# Editing an antibody against a Haloarcula cupin protein

The target was a cupin type-2 domain-containing protein from Haloarcula, or possibly one domain of it, with its residues written here without a prefix: MGYHHFAVDDIEPTPDRPSVQRSISDAAGLDNAAVNVYEVAPGDDIPLAYHYHDDQEELFYVLSGTLAVETPEGTYEVDENEVFVVEPDSPQRAHNPESATESVKTIVIGAPAVDDVHPYDPE

The starting antibody Fv, with heavy (H:) and light (L:) chains each numbered sequentially: VH: QVQLLQSGAELVRPGSSVKISCKASGYGSTNAQIHWVKQRPGQGLEWIGQILIYNGKTHYNGNFRDKATLTADKSSSTAYMHLSSLTSEDSAVYFCARRRPQSLELRYWGQGTLVTVSA VL: DIQMTQSPASLSVSVGETVTITCRASENIYKYLIWYQQKQGKSPQLLVYAAKYLADGVPSRFSGSGSGTQYSLKINSLQSEDFGSYYCQHLVRTVPTFGAGTKLEIK

Computed backbone of the complex, before any changes:
């Protein structure tokens, strides 16, 4: 297929997720990157525990709210219209804290689209 | 539709070895992470290890490091588990299982492969 | 490794009763807890993920709860198809261990 055009709100949420996930990459049949829009309520994670990837690079572009990202180097607060980029072998936990007053909306890109995730033990 | 199809039952002698296969099909199967789980008769589930099909990288439960060897064939989307130096304690059903992308729970399970170690 | 202590090991109950199964982790697992159901002779099936979310097709009589190190699966008004074994699993370490299981038997 050559070209795809659709509104993100018209993509059905992926079932069985703790946060609302709408997968652009699944809707368009893309093989090279995982591209998802998440809506994350206070207290919820983008679905993975503290994790790292062998080869996948991850990019978070925050559309609204503030995303908290825990790392071994400390916690980052990623505000609206900011980007957080995670290199391979770099543990992180992206979430919206329970203390937050609003949901976070973010686009998350993972490339290559491989299932190379591993749980990270911070201790 | 995601499916995991395991090889058939094995009846083997103590001291021998066996190799079990798990063929993944459906969305993302060439990039899948395959987990292996042991269940002895009337007993609970025991996690053995995992392998990424696309690059062959493994992680093992330490209790199984000297028992199980996980390999994969990317071109056929098939994971293998080799069990060595078999004893009666290795008699069990062995499951393979797979996650959905960006999830950690084992959502898709193979039908199980019964291994019976008998003199 | 994190140890998962699941209780009770077995439970004999009647249809229509309410059951609670518990799972205690030796360390905080941050609600990354899974419940599986296994019918005799079958593969395990996903029941609850992230401590509280029901998998597609799971009846609302099932509910999961908990945080930190203490988690529960509750089954309201048991049905005949609910008998079987239940397992918890944590997902926050390299070795994602299972609880020992709970056999739920008809009284």

All structures and outcomes here were computed rather than measured, with each edit judged at the predicted binding interface.

Step 1. If tested, H:L52N + H:P101L was expected to come out ahead of the starting design, the first baseline. That design had no reliable pose, so there were no old contacts to compare. In the new model, H:N52 in CDR-H2 hydrogen-bonded to the backbone of D115. In CDR-H3, H:L101 rested against D115 and made a backbone hydrogen bond to R17. Asparagine offers a polar amide that leucine lacks, and replacing proline frees a backbone NH and relaxes a loop. Either edit could have helped, and both were carried forward.

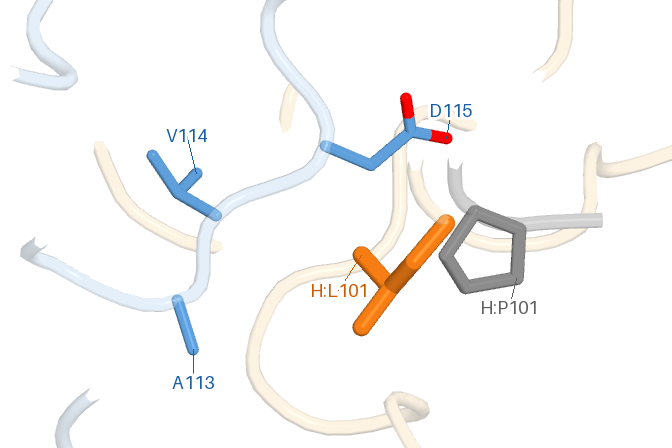
H:P101L near target residues A113, V114 and D115, with the old side chain in gray, the new one in orange and the target's residues in blue. Only one of the repeated predictions is pictured each time, with dashes for its possible hydrogen bonds; the text follows the consensus of the predictions, so the two can differ.

Step 2. The predicted effect of L:L91W on binding was neutral. The leucine in CDR-L3 had only grazed P119, whereas the tryptophan settled against it, and H:Y27 picked up a hydrogen bond to D26. Aromatic rings often pair well with proline, and the contacts did not explain why these additions brought no clear benefit. The baseline kept its leucine.

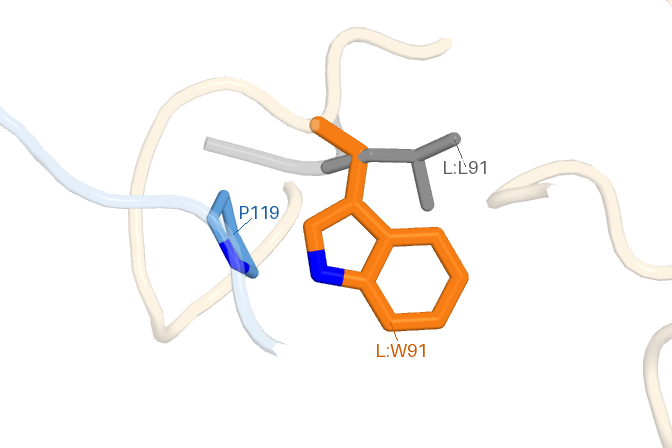
L:L91W beside target residue P119.

Step 3. The H:Q102D + L:D56N variant was predicted to bind the target better than the baseline. In CDR-H3, H:D102 kept the backbone hydrogen bond to R17 but gave up the glutamine's hydrogen bond to Y38 and its contact with P47. It also put a negative charge near E58. In CDR-L2, L:N56 held the same hydrogen bond to the D16 backbone as the aspartate had, without the charge.

Elsewhere, H:K57 gained a salt bridge to D54 and H:R99 met D115, while H:L104 left P119 and L:Y32 lost its bond to the Y50 backbone. Removing an acid beside D16 was a plausible source of the gain, though this step could not separate the edits. Both joined the baseline.

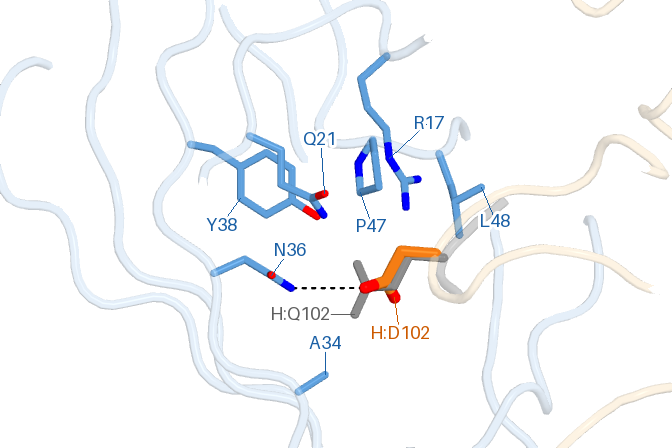
H:Q102D among target residues including R17, Y38, P47 and L48.

Step 4. If tested, L:V92F was expected to come out level with the baseline. The valine in CDR-L3 had made only glancing contact with P119, and the longer phenylalanine reached D121, near the target's C-terminus. A ring can cover part of an aspartate but cannot pair with its charge, which may have limited the return. The edit was not kept here.

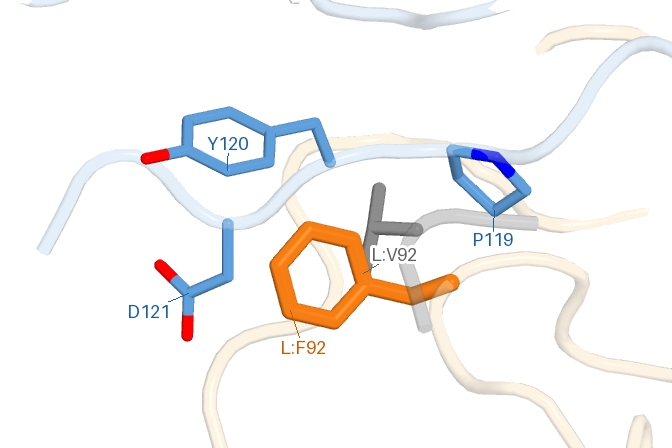
L:V92F beside target residues P119, Y120 and D121.

Step 5. The predicted effect of L:Y30L on binding was favorable. The tyrosine in CDR-L1 had no consistent contact with the target, while the leucine lay against D121. The heavy chain responded too: H:Y27 met S25 and hydrogen-bonded to it, and H:N31 bonded to the D31 backbone. Contacts from H:K57 to D54, L:Y49 to R17 and L:R93 to D121 disappeared. Such scattered changes suggested that the smaller side chain let the whole antibody sit a little differently. L:L30 was carried forward.

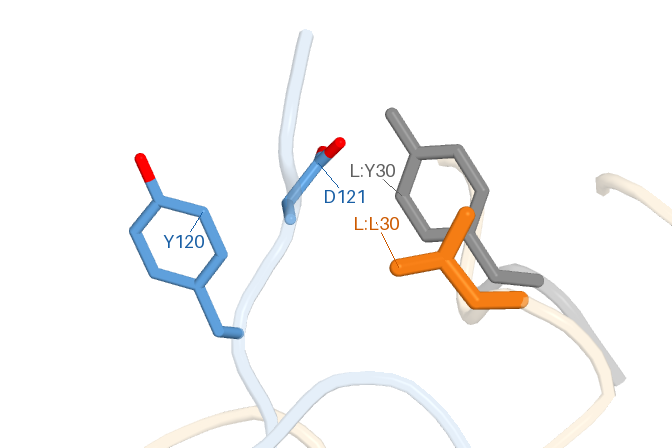
L:Y30L near target residues Y120 and D121, with the old binder superimposed on the new pose.

Step 6. The L:N56D variant was predicted to bind the target worse than the baseline. This edit undid half of step 3. Both side chains touched P15, and the hydrogen bond to the D16 backbone survived, but the aspartate placed a negative charge close to that of D16. H:N31 also lost its bond to D31, and a new salt bridge from L:R93 to D121 did not make up the difference. Since asparagine and aspartate have nearly the same shape, repulsion was the likeliest explanation. L:N56 stayed.

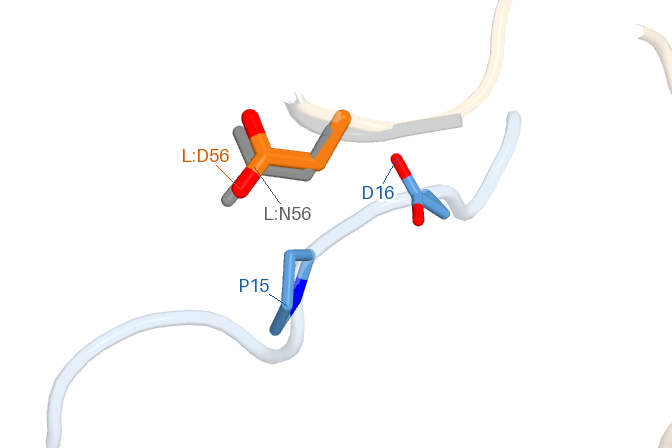
L:N56D beside target residues P15 and D16.

Step 7. If tested, H:N31I + L:N56R was expected to come out far behind the baseline. In CDR-H1, isoleucine preserved the contacts with A113 and V114 and the backbone-to-backbone bond with D115. It could not reproduce the asparagine's hydrogen bonds to the D31 and A113 backbones. L:R56 kept the existing contacts with P15 and D16 but formed no salt bridge.

H:Y27 also left S25 and H:Q33 lost its bond to D115, although H:K57 reached D54 and L:Y32 bonded to the A49 backbone. Losing the amide at H:31 was a plausible cause, but the arginine could have contributed. Neither edit was kept.

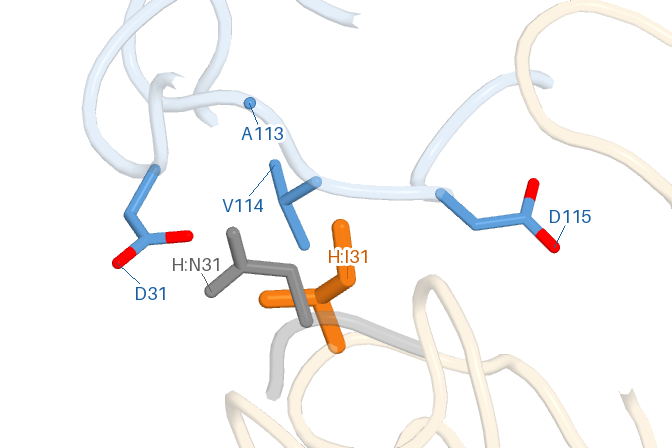
H:N31I among target residues D31, A113, V114 and D115.

Step 8. The predicted effect of H:Q33R on binding was unfavorable. The glutamine in CDR-H1 had rested against D115 and hydrogen-bonded to its backbone. Arginine did both and added a salt bridge to D54, while H:R100 gained contact with R17. However, H:N52 lost its own bond to the D115 backbone. A positive charge seems a natural match for so acidic a patch, but the longer side chain may have disturbed the fit around D115. The baseline kept glutamine.

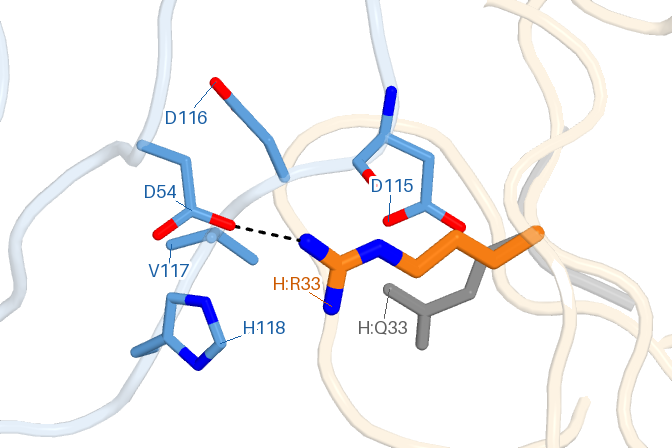
H:Q33R near target residues D54 and D115 through H118.

Step 9. The L:V92F variant was predicted to bind the target better than the baseline. As in step 4, a faint contact with P119 gave way to phenylalanine lying against D121, so the contacts alone did not explain the different result. The only sequence difference between those two baselines was L:Y30L, which also met D121. The leucine may have made room for the ring or helped position that end of the target. This time L:F92 was carried forward.

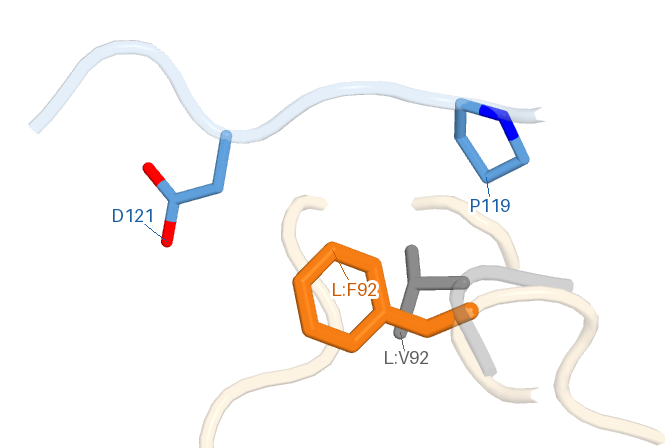
L:V92F beside target residues P119 and D121.

Step 10. If tested, H:Q33R + L:V95P was expected to come out far behind the baseline. H:R33 again kept the D115 contacts and bridged to D54, and H:N52 again lost its hydrogen bond. H:S103 also let go of R17, while H:R100 gained contact with T14. Neither valine nor proline at L:95 in CDR-L3 consistently touched the target, so any effect there was probably indirect, perhaps through loop shape. Both edits were dropped.

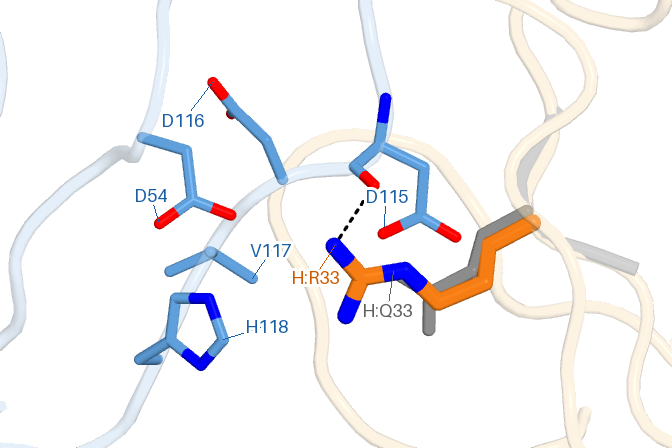
H:Q33R near target residues D54 and D115 through H118.

Step 11. The predicted effect of H:Q33R + H:R100Q on binding was strongly unfavorable. Here H:R33 kept the D115 contacts without bridging to D54. In CDR-H3, H:R100 had hydrogen-bonded to the backbones of P15 and D16, despite sitting near the positive R17. Glutamine removed that like-charge pairing and touched R17, but retained only the P15 bond.

L:Y49 shifted its hydrogen bond from the D16 backbone to that of R17, and the bonds from H:N55 to D55 and H:S103 to R17 vanished. The arginine's hold on the backbone may have been worth its repulsion, though H:Q33R clouded that reading. The baseline was unchanged.

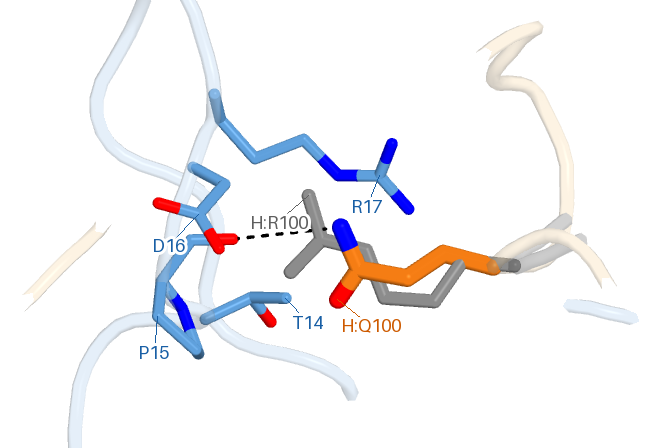
H:R100Q beside target residues T14, P15, D16 and R17.

Step 12. The H:Q33R + L:N56D variant was predicted to bind the target far worse than the baseline. H:R33 added its D54 salt bridge to the existing D115 contacts, and the H:N52 bond was lost once more. L:D56 kept the asparagine's contacts with P15 and D16, with no close like-charge pairing evident this time. Each edit had been a predicted setback alone, and their costs appeared to accumulate. Neither was adopted.

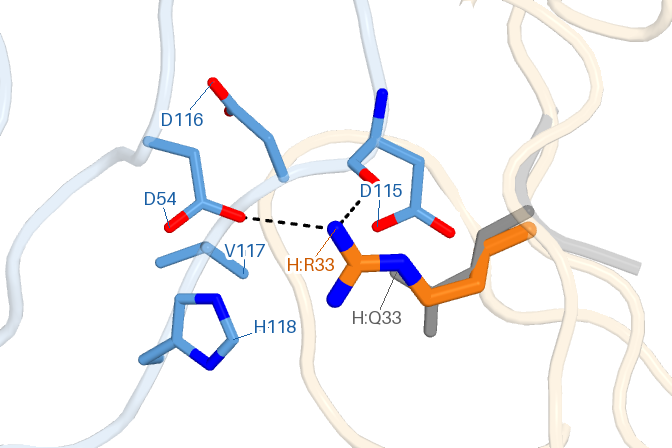
H:Q33R near target residues D54 and D115 through H118.

Step 13. If tested, H:Q33R + H:I53M was expected to come out far behind the baseline. H:R33 held D115 and bridged to D54, while neither isoleucine nor methionine at H:53 in CDR-H2 made lasting target contact. Its neighbors H:N52 and H:N55 lost their hydrogen bonds to D115 and D55, suggesting that the loop had been unsettled. H:R100 reaching T14 and H:D102 moving clear of E58 did not compensate. Both edits were left out.

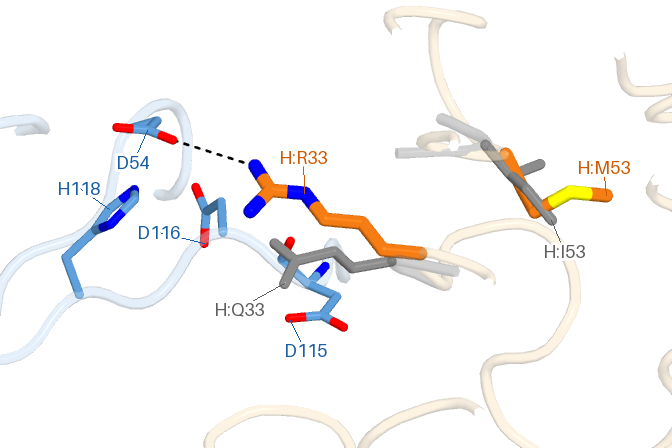
H:Q33R + H:I53M, shown with target residues D54, D115, D116 and H118.

Step 14. The predicted effect of L:N56D + L:L91V on binding was strongly unfavorable. L:D56 retained the P15 and D16 contacts, and L:V91 only brushed P119, as the leucine had. The visible losses were in CDR-H1, where H:Y27 left S25 and H:N31 lost its bond to D31. New contacts linked H:L101 to V114, L:Y32 to A49 and L:Y49 to the R17 backbone. The acid at L:56 probably contributed, but the contacts at the edited sites did not account for so large a drop. Neither edit was kept.

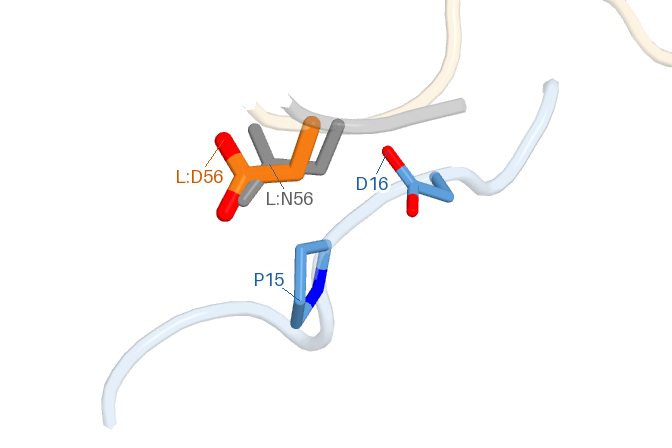
L:N56D beside target residues P15 and D16.

The best design was the baseline from step 9, carrying H:L52N + H:P101L + H:Q102D + L:Y30L + L:D56N + L:V92F. It was predicted to bind far better than the start, with moderate confidence in its modelled interface.

Its sequence: VH: QVQLLQSGAELVRPGSSVKISCKASGYGSTNAQIHWVKQRPGQGLEWIGQINIYNGKTHYNGNFRDKATLTADKSSSTAYMHLSSLTSEDSAVYFCARRRLDSLELRYWGQGTLVTVSA VL: DIQMTQSPASLSVSVGETVTITCRASENILKYLIWYQQKQGKSPQLLVYAAKYLANGVPSRFSGSGSGTQYSLKINSLQSEDFGSYYCQHLFRTVPTFGAGTKLEIK

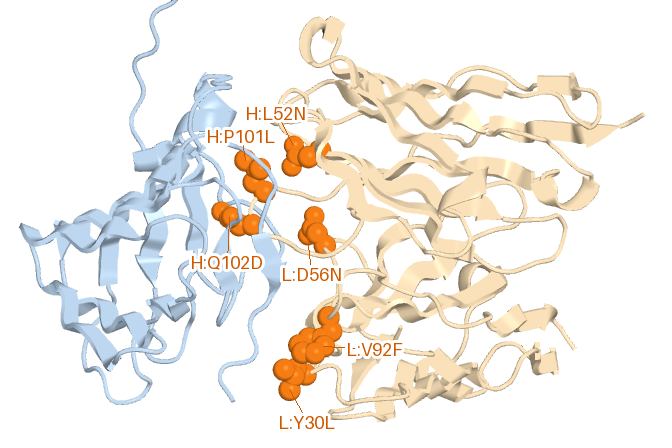
The final complex, with the target in pale blue, the binder in pale orange and the side chains that differ from the start as orange spheres.

The predictions favored a binder that gripped two loop regions of the target, largely through their backbones. Around A113 to V117, that meant neutral amides at H:N31, H:Q33 and H:N52, a salt bridge from H:R99 to D115, and nonpolar contact from H:L101 and H:Y54. Around P15 to R17, it meant hydrogen bonds from H:R100 through H:S103, L:Y49 and an uncharged L:N56, with H:R107 pairing with D16.

Toward the edges, the favored design set nonpolar or aromatic side chains against the target: H:L104 and L:Y32 at P119, L:L30 and L:F92 at D121, and H:Y27 at S25 and D26. H:N55 and H:K57 supplied polar partners for D55. Many of these positions were never varied, so their roles rested on the model alone.

The clearest things to avoid were an acid at L:56 and arginine at H:33, while replacing H:N31 or H:R100 fared badly in combinations. On this acidic target, the predictions favored preserving backbone hydrogen bonds over adding salt bridges at their expense.